Swapping residues in an antibody against a DUF1488 protein

The target was a DUF1488 domain-containing protein from Paraburkholderia: MHRVFSHRNFEIHVKLTEASSGLYDATFRITGGDNAGVVDELGAETRLRNGPFTPERALQIAEEVGQVTIDAVIGEDAS

The starting antibody Fv, numbered sequentially along each chain (H: for heavy, L: for light, with target residues unprefixed), was: VH: EVQLVESGGGLVQPGRSLRLSCTTSGFTFSFYMMSWFRQAPGKGLEWVGFIEAKVFGYTAEYAAFVKGRFTISRDDSRSIAYLQMTSLKPEDTAVYYCSRDLGKTGAAAYWGQGTLVTVSS VL: DILMTQTPLSLSVTPGQPASISCKSSQSLLNAFGSSWLYWYLQKPGQSPQLLIYEASRRLSGVPERFSGSGSGTDFTLKIRRVEAEDVGVYYCMQSGGDSFTFGQGTKVEIK

Predicted structure:
């Protein structure tokens, strides 16, 4: 299962893999940006380690963490 | 400029306790998984454990050989990670490194200079 | 724990010649995106480890292009196309696919 969320001109790609009945492991990565250092911190694949979760919860966490990661790397303001 | 500085190492007798600190700057500390590694003199690298970022509820995991004896914690308001070591053994003698992940990936991208812990009578 | 096996454990290389280091895991490290939870580190003499390659084949920004990683699942290779003097040190593979992170034994690379 693959879902994509948009945030600040980046895409958060989330893949869910069923770990047990109704519960999923999640991995995400972020695409966008062309700065090599920014690409490493955003493009590195992240898995949610405190799961497994329901699919709704996994997607919610991955989107939130993805947004926070983008904000941390590129900053609240562009300067 | 990401900086990590370990402190608190030293000579300690077997069975005693010691707390290491990893003081950080140059990044938003609460966003990143923090890990501890060690290296015995003349030996290879070993993973000690990690503590997850705030968004993951600060879940911690440990290598089997330290589980129950070592505790990793963090103080996001001070940007410090800790390694509390108890029931120390001579086998725990090593340089201890803290590291910041690239994010929450397992890729330890930034390392401190290390602090030496010597466990000896 | 996932066992990581490196070969060779020691390697002596003439400057300008290639070097190749093998890493094998006891379990698959494949992830949902088709990459692997496998990393390469270099520890130069007297220094802290530094990350070279993440996800088996992705070179960290600032790492010279002569370093490349390949492999998937259980079998991985780090190659140095032309070894330079500053490449001397111990190379480690590490996995994050399991509940615990584990390293290979290390490969010491020397200039002869």
């Amino acid at each position: 299962m693959h879902r994509v969320f948009s945030h600040r001109n980046f895409e958060i790609h989330v893949k869910l893999t069923e770990a047990s009945s109704g519960l999923y492991d999640a991995t995400f990565r972020i695409t966008g940006g062309d700065n090599a250092g920014v690409v490493d911190e955003l493009g590195a694949e992240t898995r949610l380690r405190n799961g497994p979760f329901t699919p709704e919860r996994a997607l919610q966490i991955a989107e939130e963490v993805g947004q926070v990661t983008i904000d941390a790397v590129i900053g609240e303001d562009a300067s | 400029e990401v900086q990590l500085v370990e402190s608190g190492g030293g000579l300690v007798q077997p069975g005693r306790s010691l707390r290491l600190s990893c003081t950080t700057s140059g990044f938003t500390f609460s966003f990143y998984m923090m890990s501890w590694f060690r290296q015995a003199p003349g030996k290879g690298l070993e993973w000690v454990g990690f503590i997850e970022a705030k968004v993951f509820g600060y879940t911690a995991e440990y290598a089997a050989f330290v589980k129950g004896r070592f505790t990793i914690s963090r103080d996001d308001s001070r940007s410090i990670a800790y390694l509390q070591m108890t029931s120390l053994k001579p086998e725990d003698t090593a340089v201890y490194y803290c590291s910041r992940d690239l994010g929450k990936t397992g890729a330890a991208a930034y390392w401190g200079q290390g602090t030496l812990v010597t466990v000896s009578s | 724990d996932i066992l990581m096996t490196q070969t060779p454990l020691s390697l002596s290389v003439t400057p300008g010649q290639p070097a190749s280091i093998s890493c094998k895991s006891s379990q698959s490290l494949l992830n949902a995106f088709g990459s692997s939870w496998l990393y390469w580190y270099l520890q130069k003499p007297g220094q802290s480890p530094q990350l070279l390659i993440y996800e088996a084949s992705r070179r960290l920004s600032g790492v010279p292009e002569r370093f490349s990683g390949s492999g998937s699942g259980t079998d991985f290779t780090l190659k140095i196309r032309r070894v330079e003097a500053e490449d001397v040190g111990v190379y480690y593979c590490m996995q994050s696919g399991g509940d615990s992170f584990t390293f290979g034994q290390g490969t010491k690379v020397e200039i002869k």

All structures and binding effects here are model predictions, and experiments might show otherwise.

The first design, with H:T105→S and L:S96→T, was predicted to bind about as well as its parent, the starting antibody. In CDR-H3, serine kept threonine's contact with A44 but lost E45 and T46. In CDR-L3, L:T96 gave up backbone hydrogen bonds to R47 and R49. The contacts did not explain why these losses were tolerated, and neither swap was kept.

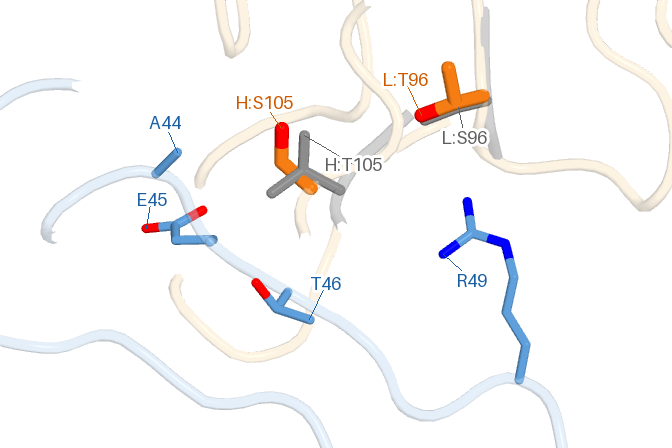
H:T105→S and L:S96→T near A44, E45, T46 and R49, with old side chains gray, new ones orange and target residues blue. Throughout, dashed lines are the polar contacts of just the one model drawn; the text goes by what most predictions agree on, which may be fewer bonds.

With H:F31→W and H:Y110→R included, the binder was expected to underperform the parent. H:F31 in CDR-H1 had rested against V68 and A72 on a target helix, whereas the larger tryptophan met D71 and A72. Trading a hydrophobic neighbor for a charged one may have hurt, though H:R110 also lost a faint contact with E41.

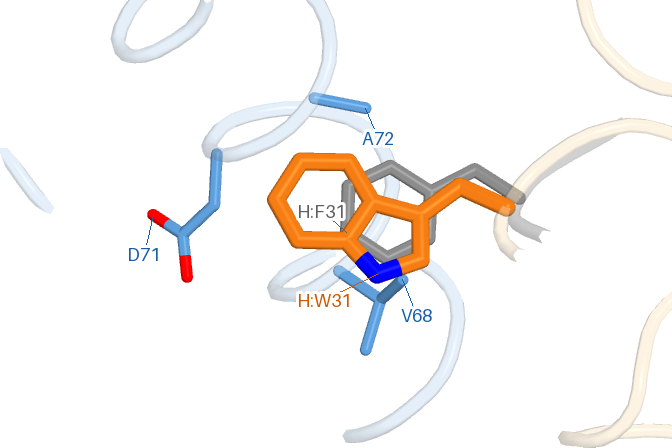
H:F31→W beside V68, D71 and A72.

Next came H:T105→Y and L:Y54→H, which badly hurt predicted binding. The complex could not be modelled reliably, leaving only the old contacts as clues. Tyrosine may have been too bulky against A44, E45 and T46, and the shorter histidine may have missed the hydrogen bond that framework residue L:Y54 made to D40.

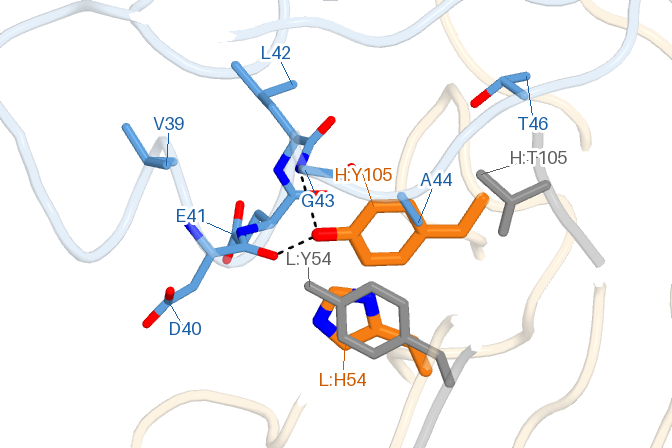
H:T105→Y and L:Y54→H around D40, E41, A44 and T46.

H:R100→Y with L:W37→Y was predicted to strongly disfavor complex formation, and no dependable structure emerged. H:R100 in CDR-H3 had formed a salt bridge with E41, which neutral tyrosine cannot replace. L:W37 in CDR-L1 had lain across T27, E45 and R47, a surface that a smaller ring might cover less well.

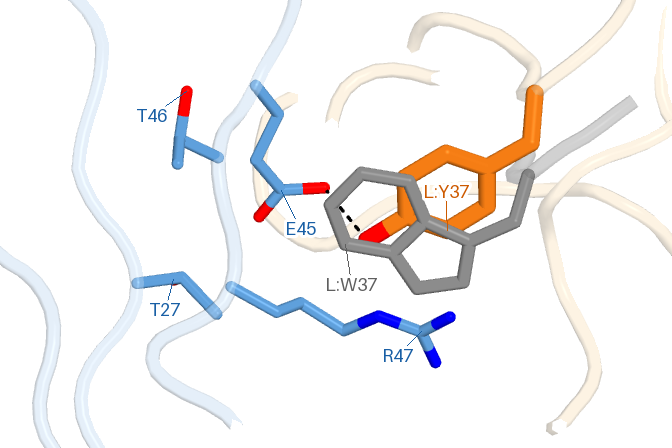
L:W37→Y beside T27, E45, T46 and R47.

Set against the parent, the design with H:E52→D, H:V55→Y and L:N31→R was far inferior in computed binding. In CDR-H2, position 52 still only grazed R49, while position 55 shifted from E64 and V65 to V65 and V68. L:R31 replaced a hydrogen bond to E45 with a salt bridge, L:A32 gained a backbone hydrogen bond to K15, and L:W37 lost T27. These mixed changes did not explain so large a drop.

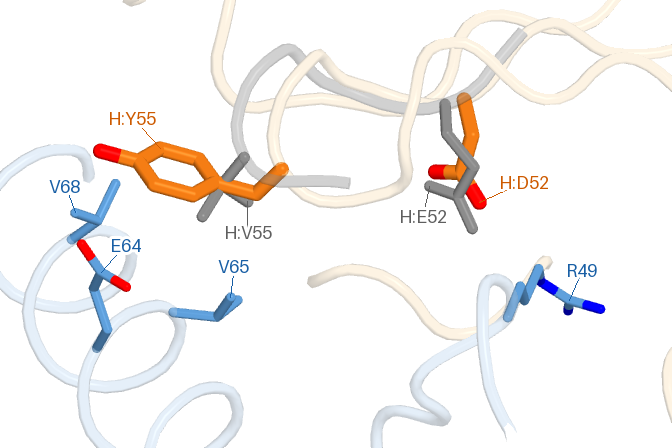
H:V55→Y and H:E52→D near R49, E64, V65 and V68.

Given H:L102→K and L:G98→F, the antibody was predicted to bind worse. The CDR-H3 lysine traded leucine's packing against E41 and A44 for a salt bridge to E41, and L:F98 added a backbone hydrogen bond to R49. However, L:Y54 stopped packing against D40 and A44, and L:L60 came away from D40. The new polar contacts perhaps could not repay a looser fit there.

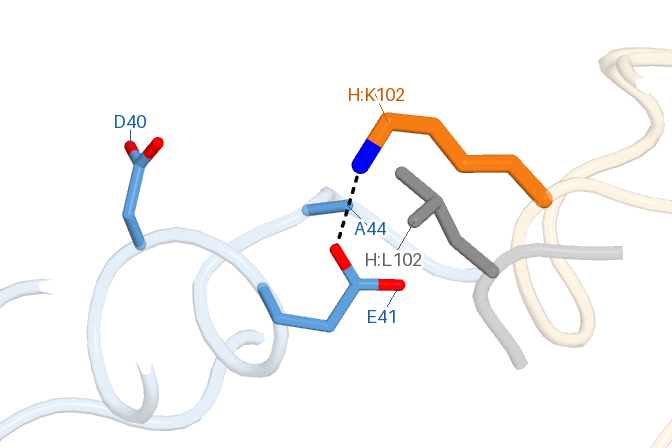
H:L102→K beside D40, E41 and A44.

The design carrying L:N31→E, L:Y54→W, L:R58→T and L:F101→Y was a far weaker predicted binder, with no trustworthy placement on the target. Glutamate may have been repelled by E45, the asparagine's old partner. The hydrogen bonds from L:Y54 to D40 and from L:R58 to the G43 backbone were also at risk, as was L:F101's packing against R49, so no single swap could be blamed.

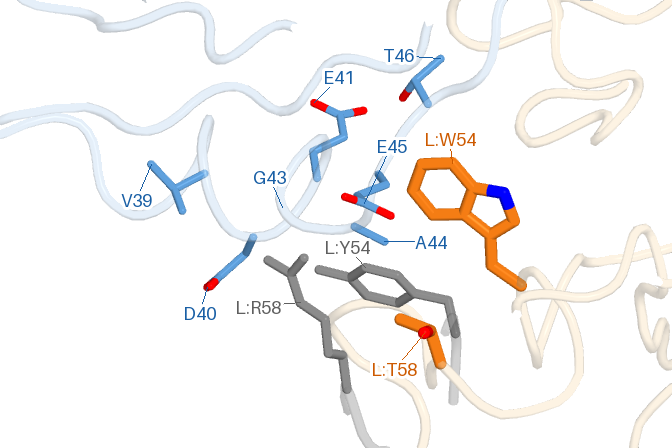
L:Y54→W and L:R58→T near D40, G43, A44 and E45.

With L:F33→Y and L:R58→K in place, the binder was expected to fall far short of the parent, and its position was uncertain. L:F33 in CDR-L1 had nestled among H13, K15, T27, F28, R29 and E45, where even an added hydroxyl might be hard to accommodate. In CDR-L2, lysine might not have reproduced arginine's bond to G43.

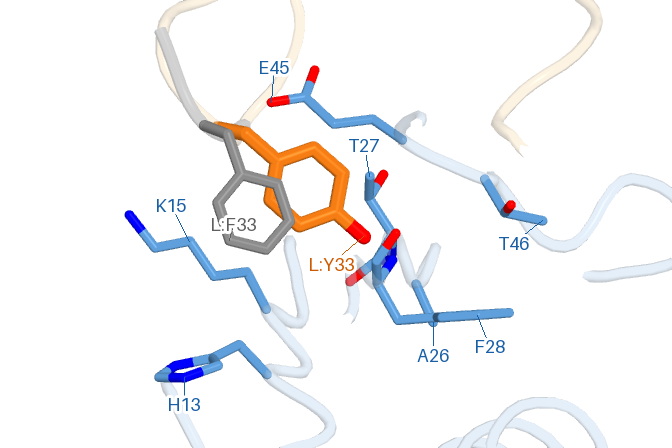
L:F33→Y, laid onto the parent's pose, among H13, K15, T27, F28 and E45.

Then came H:F50→W, H:Y110→L and L:A32→Y, which sharply reduced predicted binding and gave no credible complex. H:F50 had leaned on R49 and L:A32 on K15, while H:Y110 had only skimmed E41. Enlarging two side chains already against the target could have caused crowding.

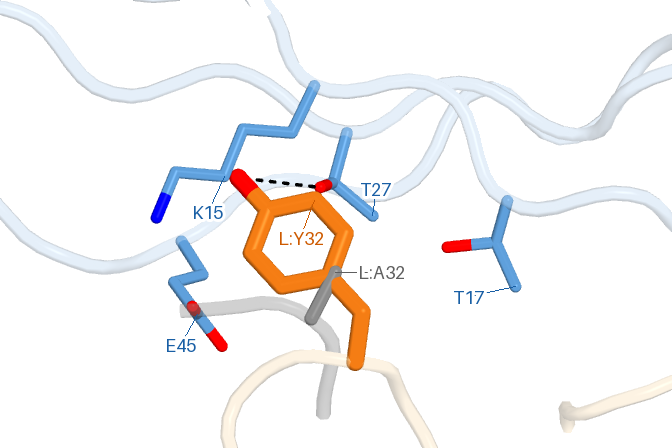
L:A32→Y beside K15, T17, T27 and E45.

H:T105→I with L:G98→V strongly disfavored the complex in the prediction. Isoleucine made only glancing contact with the A44 to T46 loop where threonine had sat, and nearby H:L102 lost A44. The backbone hydrogen bond of L:V98 went to R49 instead of R47. The added bulk may have unsettled both CDR3 loops.

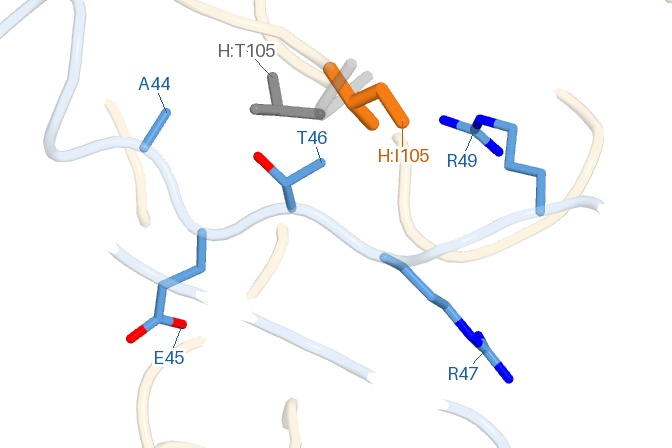
H:T105→I near A44, E45, T46, R47 and R49.

Compared with the parent, the design with H:V55→A, H:K104→G and H:T105→S had superior predicted binding. H:A55 touched V68 in place of E64 and V65, H:G104 gave up lysine's contact with V65, and H:S105 kept only A44. Elsewhere, H:F56 gained F28 and T46 and H:E52 settled against R49, although H:Y32 and L:S35 lost hydrogen bonds to E41 and E45. Smaller side chains may have let CDR-H2 sit closer. This design became the parent.

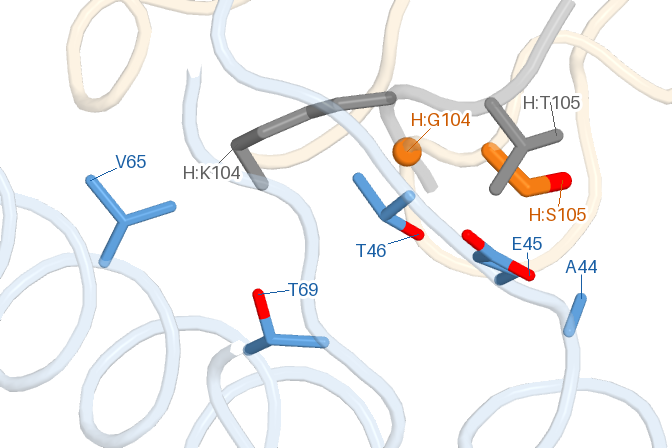
H:T105→S and H:K104→G near A44, E45, T46, V65 and T69.

Given H:M33→N and L:F101→Y, the antibody was predicted to bind better still. In CDR-L3, phenylalanine had simply rested against R49, whereas tyrosine, with its hydroxyl, formed a hydrogen bond to it. H:N33 lost methionine's faint touch on R49, its neighbor H:Y32 gained A72, and H:F56 lost F28. The new bond was a plausible contributor, though neither swap was tested alone. Both were carried forward.

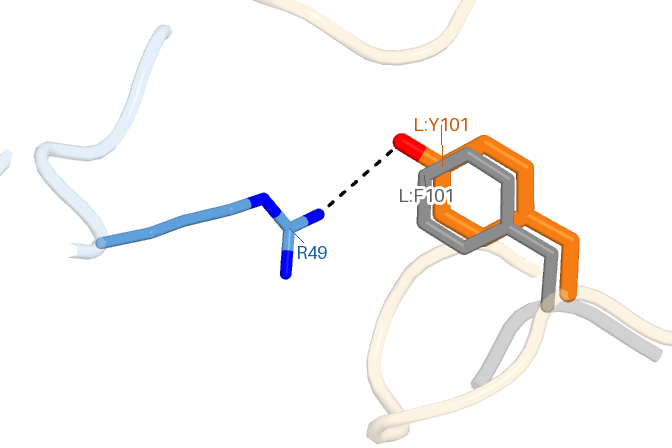
L:F101→Y beside R49.

The L:Y54→W and L:G97→W design was a much weaker predicted binder than this new parent. L:W54 lay against G43 and A44 without tyrosine's hydrogen bond to D40, while L:E55 lost A44 and L:R58 lost its bond to G43, suggesting that the larger ring disturbed its neighbors. L:W97 kept its backbone bond to R47 and L:D99 gained a salt bridge with R49, but L:G98 lost its own bond to R47.

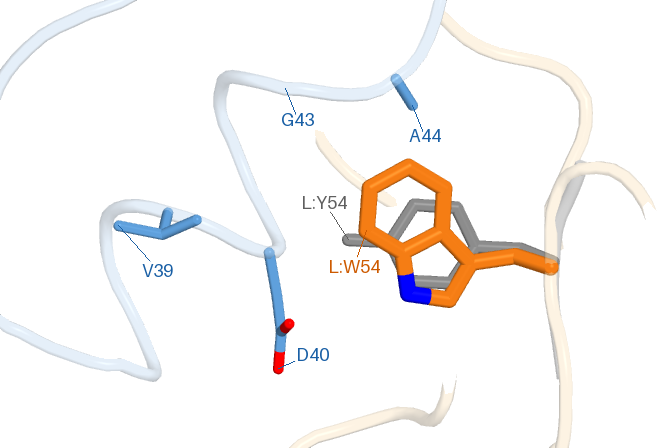
L:Y54→W near V39, D40, G43 and A44.

With H:S105→P and L:N31→D included, the binder was expected to trail the parent by a wide margin, and no reliable arrangement was found. Proline may have distorted CDR-H3 where serine had met A44. Aspartate would have put a negative charge where asparagine had bonded to the acidic E45.

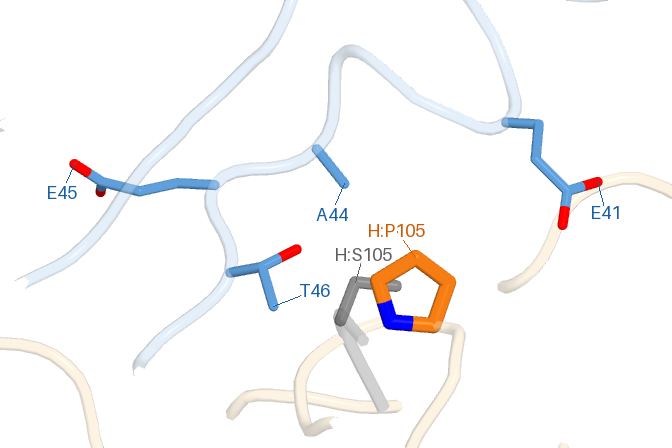
H:S105→P near E41, A44, E45 and T46.

The next pair, H:F50→Y and H:G103→Y, greatly hurt modelled binding. H:Y50 added a hydrogen bond to R49. H:Y103 reached T69 and made backbone bonds to E41 and T46, where glycine had only brushed E41. Meanwhile H:Y32 lost A72 and H:A55 lost V68, so the new bonds may have come at the expense of hydrophobic contact along that helix.

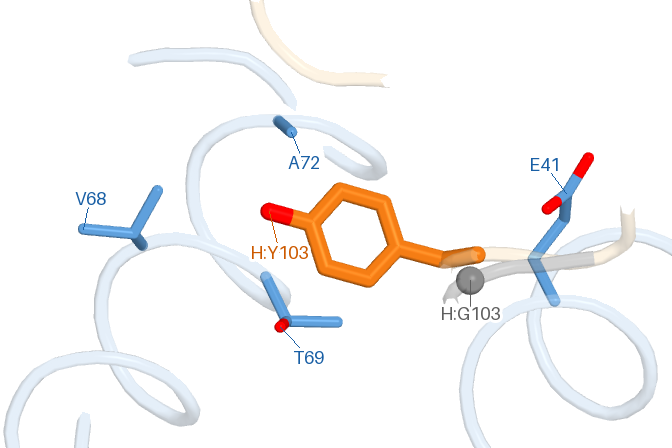
H:G103→Y among E41, V68, T69 and A72.

Together, H:D101→F, H:G106→S, L:S96→T and L:G97→Y were predicted to favor complex formation. Locally, little changed: both heavy-chain residues were at the fringe of the interface, and both light-chain residues kept their backbone bonds to R47. Elsewhere, H:T59 came against R49 and L:D99 formed a salt bridge with it, while H:Y32 lost A72 and L:A32 lost a bond to E45. Closer enclosure of R49 may have helped, and all four swaps joined the parent.

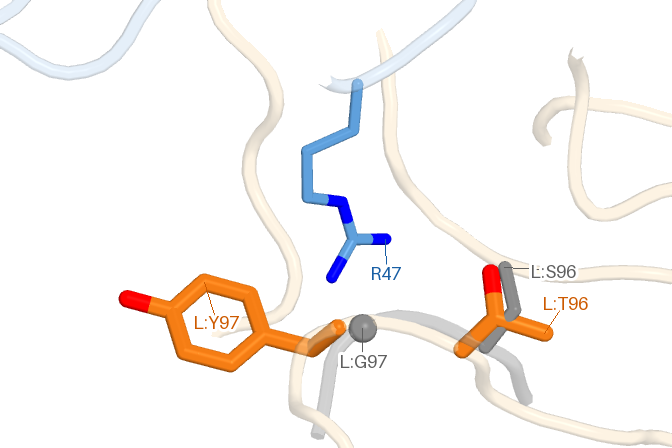
L:S96→T and L:G97→Y beside R47.

Set against that parent, the H:G104→I and L:Y101→L design was inferior in predicted binding. Isoleucine gained packing against F28, T46 and T69, plus a backbone bond to T46. But leucine could not keep tyrosine's hydrogen bond to R49, and H:E52 and H:T59 also stopped packing there. The losses around R49 apparently outweighed the gains.

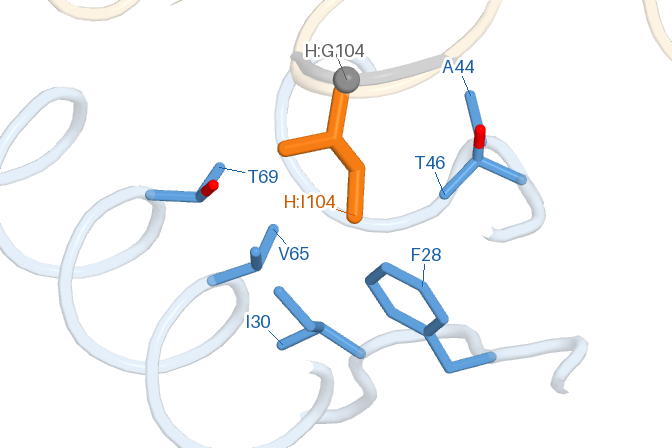
H:G104→I among F28, I30, T46, V65 and T69.

Given H:Y32→F, L:R58→W and L:L60→K, the antibody was expected to bind much as before. H:F32 settled onto the hydrophobic A72 and V73, which tyrosine had only grazed, and H:Y110 gained a hydrogen bond to E41. L:W58 removed a positive charge near R29 but lost the bond to G43, and L:K60 had less contact with D40 than leucine. Gains and losses may have cancelled, and the parent was retained.

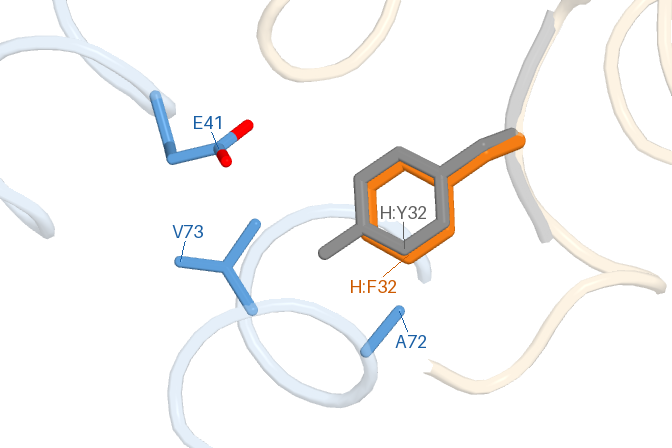
H:Y32→F near E41, A72 and V73.

The best design overall carried H:M33→N, H:V55→A, H:D101→F, H:K104→G, H:T105→S, H:G106→S, L:S96→T, L:G97→Y and L:F101→Y. It was predicted to bind far better than the starting antibody, through a confidently modelled interface.

Its sequence was: VH: EVQLVESGGGLVQPGRSLRLSCTTSGFTFSFYNMSWFRQAPGKGLEWVGFIEAKAFGYTAEYAAFVKGRFTISRDDSRSIAYLQMTSLKPEDTAVYYCSRFLGGSSAAAYWGQGTLVTVSS VL: DILMTQTPLSLSVTPGQPASISCKSSQSLLNAFGSSWLYWYLQKPGQSPQLLIYEASRRLSGVPERFSGSGSGTDFTLKIRRVEAEDVGVYYCMQTYGDSYTFGQGTKVEIK

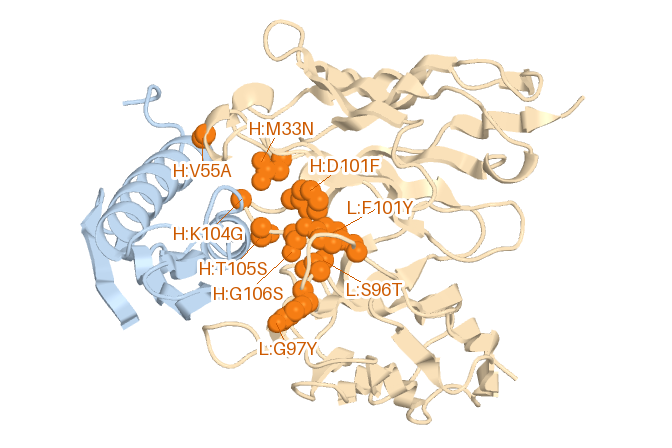
The whole final complex, with the target pale blue, the binder pale orange and side chains that differ from the start as orange spheres.

Because swaps always came in groups, the preference at any one position remained an inference. The predictions favored a binder that surrounded R49 with acids (H:E52 and L:D99), a phenyl ring (H:F50) and a hydrogen-bonding tyrosine (L:Y101), while the backbone of L:T96 to L:G98 held R47. The target's acids were met by arginine at H:100 for E41, tyrosine at L:54 and serine at L:61 for D40, and neutral asparagine at L:31 for E45. Aromatic L:F33 and L:W37 covered the target's strands and adjoining loop, H:F31 and H:F56 met the helix from V65 to A72, and hydrophobic H:L102 lay against A44.

The predictions also favored small side chains at H:55, H:104 and H:105, and glycine at H:103 and L:98. They disfavored designs with a charge at L:31, a different ring at H:50 or L:54, or bulk or proline at H:105, as well as those that gained a salt bridge or hydrogen bond while loosening the fit around D40, A44 or R49.